Reading the interface of a minibinder for Regulator of microtubule dynamics protein 1

The target is Regulator of microtubule dynamics protein 1 from Thelazia callipaeda, possibly just one domain of it. The site is a mostly helical surface near its C-terminal end, mixing hydrophobic and charged side chains with some loops. The binder has 64 residues in three helices.

Target sequence: MQNFISQKCVYFGGTTLAAAASLALTDKDLKKQPLWYQTAVRKLSFAIKYTNRKGFLDDVILLENLREKLAPYSDSTNADILWRYARVLLEIGLWTSSADKNRMKTFLEAEKMAEKAVQYENPHDPNADIHKWYGIILVKLTDFRSSKKLDEAKKHLERAIQLDPKDARSWEYLGLYFIPICIISHECLHY

Starting binder: MMTNIEKIALATYLSVRLYDDPKNGKSNDRLLSEFLEVLSELSDDEIDQVKDFFIQIVKERRNR

Co-folded model of the target and the binder:
């Protein structure tokens, strides 16, 4: 059942379903639609609602639930779905043991989704969260890679702050770039 | 020379590091010294921004 609904959503355009969920269709208007459409919109609306929070969710049960609701749309060109999915994958990775092989796979999938969100961002309707979460993901990946990605992370975090100057997590992760190397532990950044 | 945006960002990060790492916070005079130095270069309004950002982040951590 769930896979059948997911295939229908992808084929008829997850962008249309994401738009409907974002516009907060009334229960009355939604009940006029087929049951499979109502189910998909409610799942996406739930996922959008919780991923609107600016800070980390820090609830692995919720995060896995959100992953299940967003994963069917991973091939979407809708930036609003993609950055939310990337954010959820990032947070799952943060909860995943460093000994778990799936931790790196999850971070790499998060990076892929966030990069796609940037690619599909509407230039006439820029969104701070696209750049924020991509920047945060790139900072976290620097723990496992060279510092090449850190300059890119800085650019996206600065863009996020320009678009939403009140979001504390964007400022925090930008600040990491400027710490003197003699203070930095190996936990976040090496220079 | 750091811009004021960069100083606010650094101060925000340092405030969270000092809160998150009690072991290093207790013995990490260097980290505290850098935090106080960057705060000394900020206006009262900018320090209030750093406080607001710190509070946002701490609230999230209490929900874990």

All structures and effects described here come from a computer model and have not been verified by measurement. Each mutant is built on the running best, initially the starting binder. Changed residues always belong to the binder, and the residues they touch belong to the target.

We begin with p.Asn63Ala, at the end of helix 3, where the asparagine has no steady target contact. Next to the running best, this mutant is predicted to bind equally well. Alanine makes no steady contact either, so there is probably little at stake here. The change is not kept.

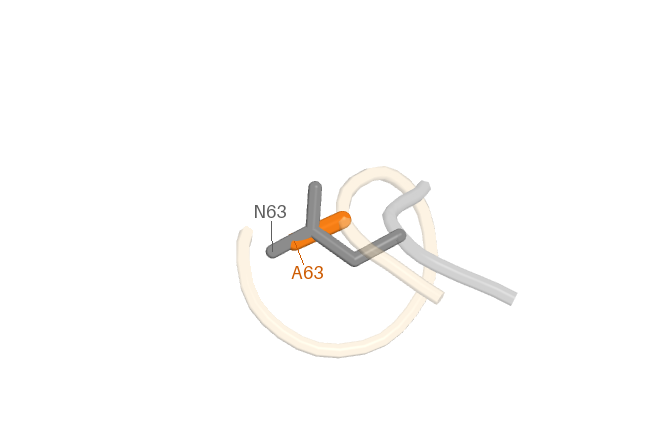
Close-up of p.Asn63Ala, with no target residue near enough to draw; in these close-ups the old side chain is gray, the new one orange and target residues blue. In every panel, a dashed line is a polar contact in that particular model; a bond that most other predictions lack is treated as absent in the text.

The change p.Lys23Met replaces a loop lysine that also has no lasting contact. Introducing it leaves the predicted affinity about the same. Methionine finds no partner, and although a salt bridge appears elsewhere, between binder Glu6 and target Lys154, it brings no clear benefit. The starting binder stays.

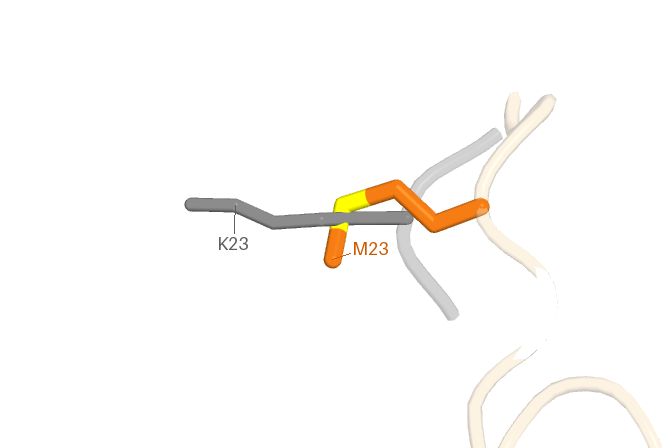
Close-up of p.Lys23Met, with no target residue within drawing range.

In helix 3, p.Phe53Asn replaces a ring that rests against Lys166, Ala168 and Trp171. The result is a predicted gain in affinity, and this mutant becomes the running best. Asparagine retains the contacts with Ala168 and Trp171. Binder Gln49 now hydrogen bonds to the backbone of target Pro165 and the Glu6 salt bridge appears again, while binder Val16 loses target Glu172. A smaller, polar side chain may let helix 3 settle more comfortably beside this polar target loop.

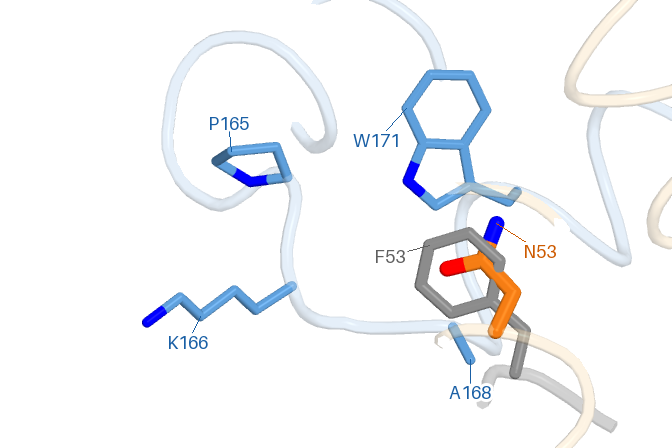
Close-up of p.Phe53Asn with target Pro165, Lys166, Ala168 and Trp171.

In helix 1, p.Ile8Met alters a residue lying against Trp171. The modelled complex is about as tight as that of the running best. Methionine touches the same ring, suggesting that either aliphatic side chain can cover it. Ile8 stays.

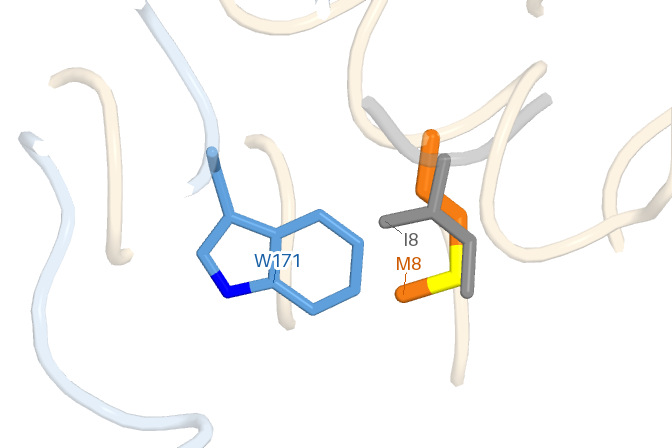
Close-up of p.Ile8Met with target Trp171.

The mutant p.Ile8Trp+p.Tyr13Trp changes that isoleucine along with a helix 1 tyrosine that lies over Gly175, Leu176 and Ile179. Next to the running best, it is predicted to bind far worse, and it is dropped. Both tryptophans keep the old contacts and Trp13 adds Glu172, but binder Gln49 loses its contacts with target Pro165 and Trp171. The bulky rings may disturb how the helices sit, though neither can be blamed individually.

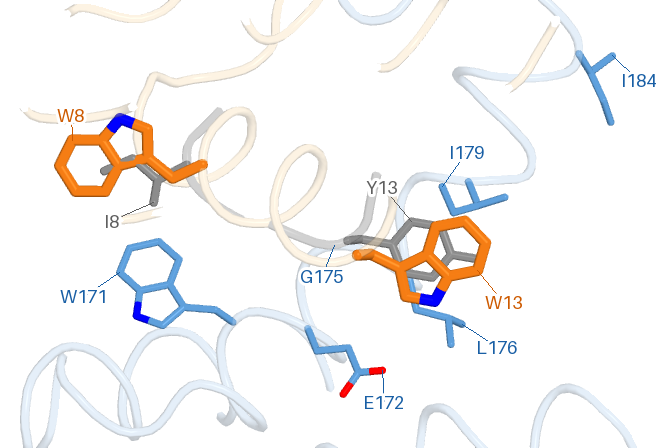
Close-up of p.Ile8Trp+p.Tyr13Trp with target Trp171, Glu172, Gly175, Leu176, Ile179 and Ile184.

In p.Met2Leu+p.Glu34Leu, the methionine in the N-terminal loop contacts Phe178, and the helix 2 glutamate only grazes Ile183. Introducing the pair raises the predicted affinity, and both are carried forward. Leu2 touches Phe178 and Leu189, while Leu34 meets Cys182 and Leu189. Binder Val38 also reaches target Leu189, and binder Arg30 lies against target Ile183 and hydrogen bonds to its backbone. This hydrophobic patch plausibly suits leucine better than a carboxylate, which is costly to bury, but the two changes share the credit.

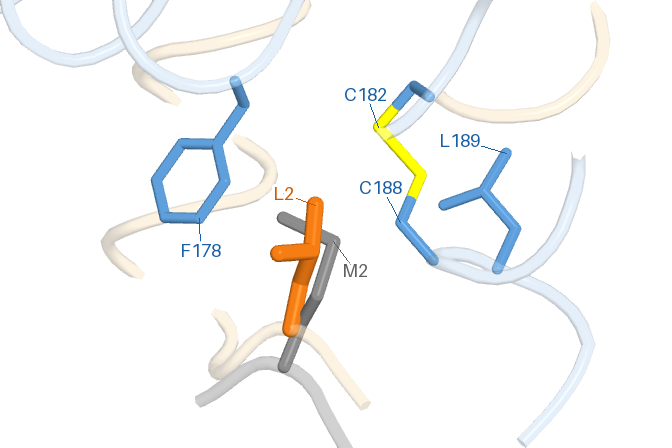
Close-up of p.Met2Leu with target Phe178, Cys182, Cys188 and Leu189.

The mutant p.Leu10Met+p.Glu37Val replaces a helix 1 leucine touching Ile179 and a helix 2 glutamate touching Leu189. The prediction is a loss of affinity, so neither is kept. Met10 reaches Phe178, Ile179 and Cys182, but Val37 leaves Leu189 and only brushes Tyr191. Binder Arg30 and Leu34 also stop resting on target Ile183 and Cys182, respectively. The wider reach of methionine apparently does not offset the looser fit of helix 2.

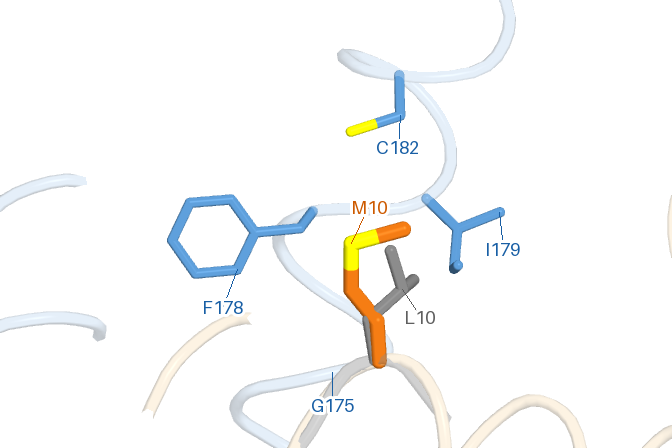
Close-up of p.Leu10Met with target Gly175, Phe178, Ile179 and Cys182.

Next comes p.Glu6Gln+p.Tyr13Gly+p.Ile57Val+p.Arg61Lys. In helix 1, Glu6 touches Phe178 and pairs with Lys154 but sits near the like-charged Glu158, while Tyr13 covers Glu172, Gly175, Leu176 and Ile179. In helix 3, Ile57 contacts Ala168, Arg169 and Glu172, and Arg61 lies near the positive Arg169. The complex is predicted to be tighter, making this the running best.

Gln6 keeps Phe178 and gives up the salt bridge, but hydrogen bonds to Glu158, replacing a likely repulsion. Gly13 hardly touches the target, Val57 retains only Arg169, and Lys61 still faces that positive charge. Binder Leu10 gains target Phe178, and binder Val16 regains target Glu172. Removing the tyrosine may let helix 1 lie closer, although the contributions of the four changes cannot be separated.

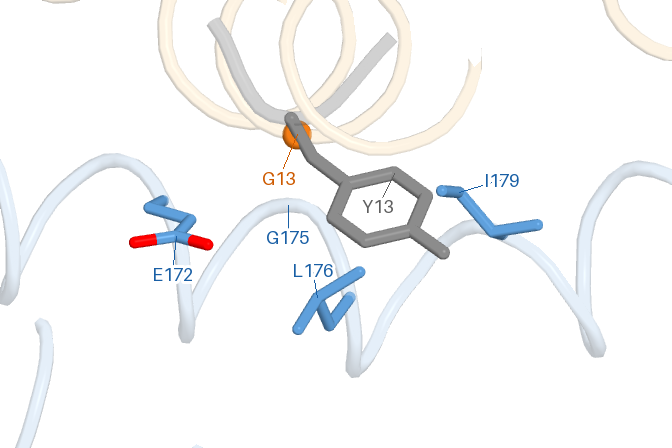
Close-up of p.Tyr13Gly with target Glu172, Gly175, Leu176 and Ile179.

The change p.Met1Gly removes the binder's first side chain, which now rests on His190 and Tyr191. Next to the running best, the mutant is predicted to bind far worse, and the model cannot place it with confidence. Methionine may help secure the target's C-terminal tail, which glycine has no side chain to do. Met1 stays.

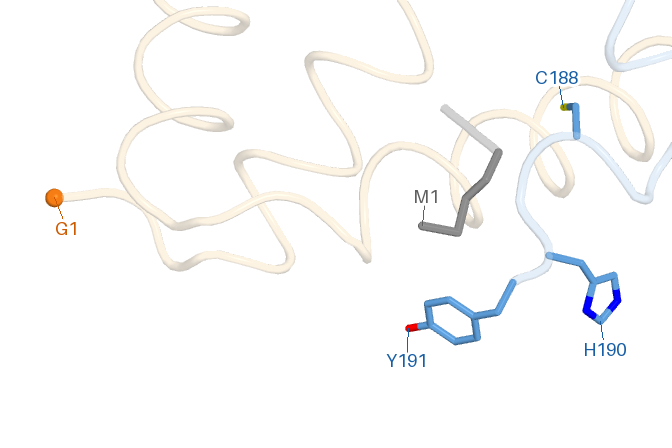
Close-up of p.Met1Gly with target Cys188, His190 and Tyr191.

In p.Ala9Val+p.Thr12Trp+p.Arg17Trp+p.Val57Glu, the first three changes lie in helix 1. Ala9 sits against Trp171 and Leu174, Thr12 against Trp171 and Glu172, and Arg17 skims Ile179; Val57 contacts Arg169. Introducing the set sharply lowers the predicted affinity and leaves no reliable pose, so it is discarded. Crowding at positions 9 and 12, where small residues face the target helix, is a plausible but unisolated cause.

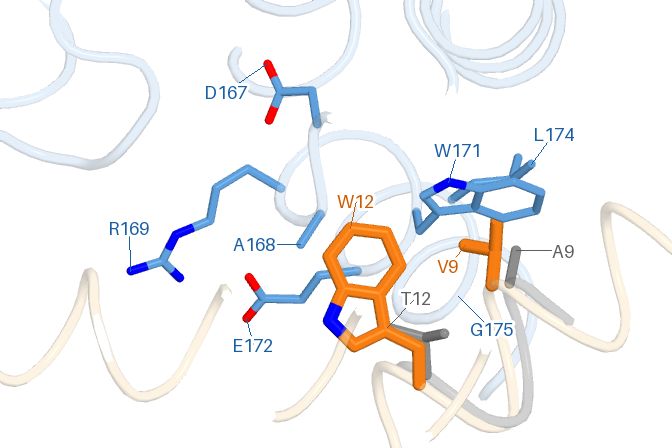
Close-up of p.Ala9Val+p.Thr12Trp with nearby target residues including Trp171, Glu172, Leu174 and Gly175.

The mutant p.Arg17Lys+p.Glu41Gln alters two marginal contacts, the arginine's with Ile179 and the helix 2 glutamate's with Leu189. Predicted affinity is essentially level, and the running best stands. Lys17 remains marginal. Gln41 lies against Leu189 and hydrogen bonds to its backbone, and binder Lys7 also reaches that leucine. These additions may be too exposed to matter, since a bond at the rim largely replaces one with water.

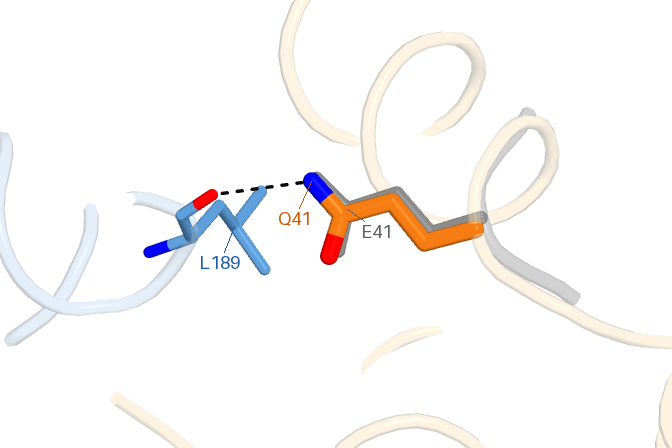
Close-up of p.Glu41Gln with target Leu189.

In p.Arg30Glu+p.Glu60Asp, the helix 2 arginine touches Ile183 and bonds to its backbone. The helix 3 glutamate pairs with Arg169 and bonds to the backbones of Gly55 and Phe56. The modelled complex is about as tight as the running best, and the pair is not adopted. Glu30 still touches Ile183 but loses the hydrogen bond. Asp60 keeps Arg169 and Phe56, loses the bond to Gly55 and adds a salt bridge with Arg53. Either acid seems to suit this basic corner, though gains and losses could be cancelling.

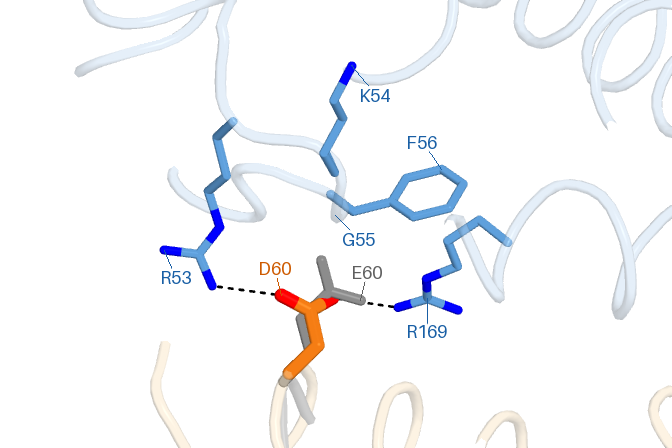
Close-up of p.Glu60Asp with target Arg53, Lys54, Gly55, Phe56 and Arg169.

The change p.Leu31Arg replaces a helix 2 leucine in contact with Ile183. Next to the running best, this mutant is expected to bind far worse, and it is set aside. The binder shifts, with Arg31 touching target Leu25 and bonding to its backbone. Binder Thr12, Leu34 and Asn53 lose target Glu172, Ile183 and Ala168, respectively. A long, charged side chain probably cannot occupy the leucine's hydrophobic position.

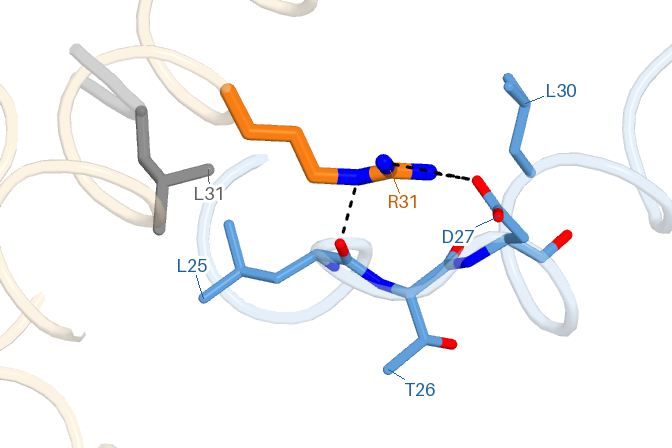
Close-up of p.Leu31Arg with target Leu25, Thr26, Asp27 and Leu30.

With p.Leu2Arg, the residue replaced lies on Phe178 and makes a backbone-to-backbone hydrogen bond with Cys188. Introducing it greatly lowers the predicted affinity, and no dependable pose emerges. Arginine could in principle make the same backbone bond, so the likelier problem is its charge on a nonpolar surface that accepts methionine and leucine. Leu2 stays.

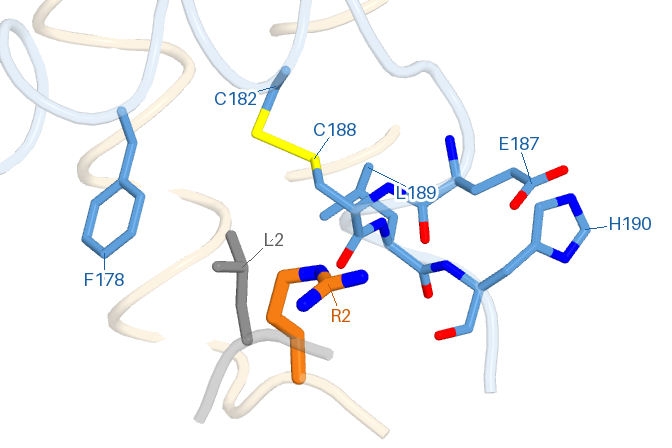
Close-up of p.Leu2Arg with target Phe178, Cys182, Glu187, Cys188, Leu189 and His190.

The mutant p.Ala9Ser+p.Leu31Gly+p.Gln49Glu+p.Arg64Lys spans the binder. Ala9 contacts Trp171 and Leu174, Leu31 contacts Ile183, Gln49 now only brushes Pro165 and Trp171, and the terminal Arg64 rests on Asp58. A large loss of affinity is predicted, with no trustworthy placement, and the set is dropped. Glycine removes a hydrophobic side chain and may weaken helix 2, while serine brings a hydroxyl to a nonpolar spot, but any of the four could contribute.

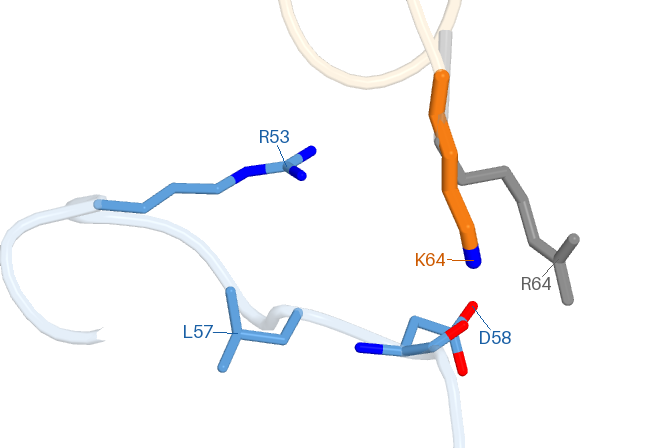
Close-up of p.Arg64Lys with target Arg53, Leu57 and Asp58.

The mutant p.Ala9Asn+p.Thr12Tyr+p.Asn53Trp+p.Gln56Trp changes Ala9, Thr12 and Asn53, which all touch Trp171, and Gln56 in helix 3, which bonds to the backbones of Lys166 and Ala168. The complex is predicted to be far weaker than the running best, and its arrangement is uncertain. Every replacement is larger, so crowding and the loss of the glutamine's bonds are reasonable suspects, with no single culprit identified. None is kept.

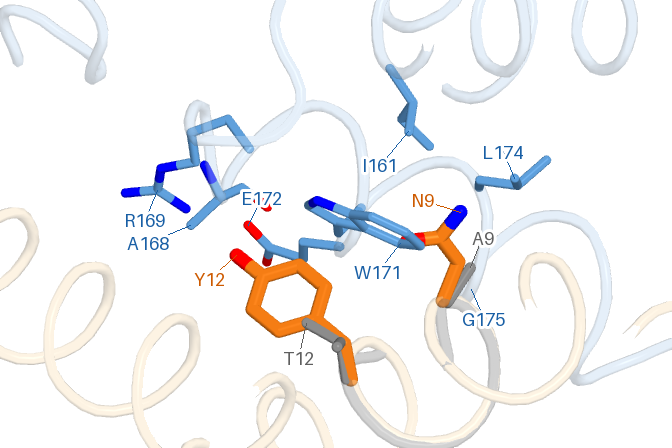
Close-up of p.Ala9Asn+p.Thr12Tyr with nearby target residues including Ala168, Trp171, Glu172 and Leu174.

The overall best is p.Met2Leu+p.Glu6Gln+p.Tyr13Gly+p.Glu34Leu+p.Phe53Asn+p.Ile57Val+p.Arg61Lys. It is predicted to bind far better than the starting binder, with a confidently modelled interface.

Final binder: MLTNIQKIALATGLSVRLYDDPKNGKSNDRLLSLFLEVLSELSDDEIDQVKDNFIQVVKEKRNR

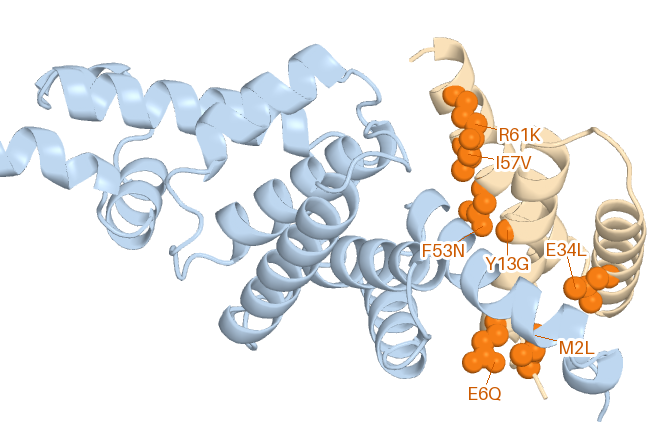
The whole final complex, with the target pale blue, the binder pale orange and side chains that differ from the start as orange spheres.

For this target, the predictions favor hydrophobic cover from Phe178 to its C terminus, supplied by binder Met1, Leu2, Leu10, Leu31, Leu34 and Val38. Single changes argue most clearly against removing the side chain at position 1 or placing arginine at 2 or 31. Around target Trp171, they favor aliphatic residues at binder positions 5 and 8, small ones at 9, 12 and 13, and asparagine over phenylalanine at 53. The case for small residues and against added aromatic bulk is less certain, since it rests on combined changes.

At the polar edges, the favored design places a neutral amide at binder position 6 beside target Glu158, glutamine at 56 against the backbone of target Lys166 and Ala168, and an acid at 60 beside target Arg169. Extra rim contacts, or changes at binder positions 23 and 63, bring little predicted benefit.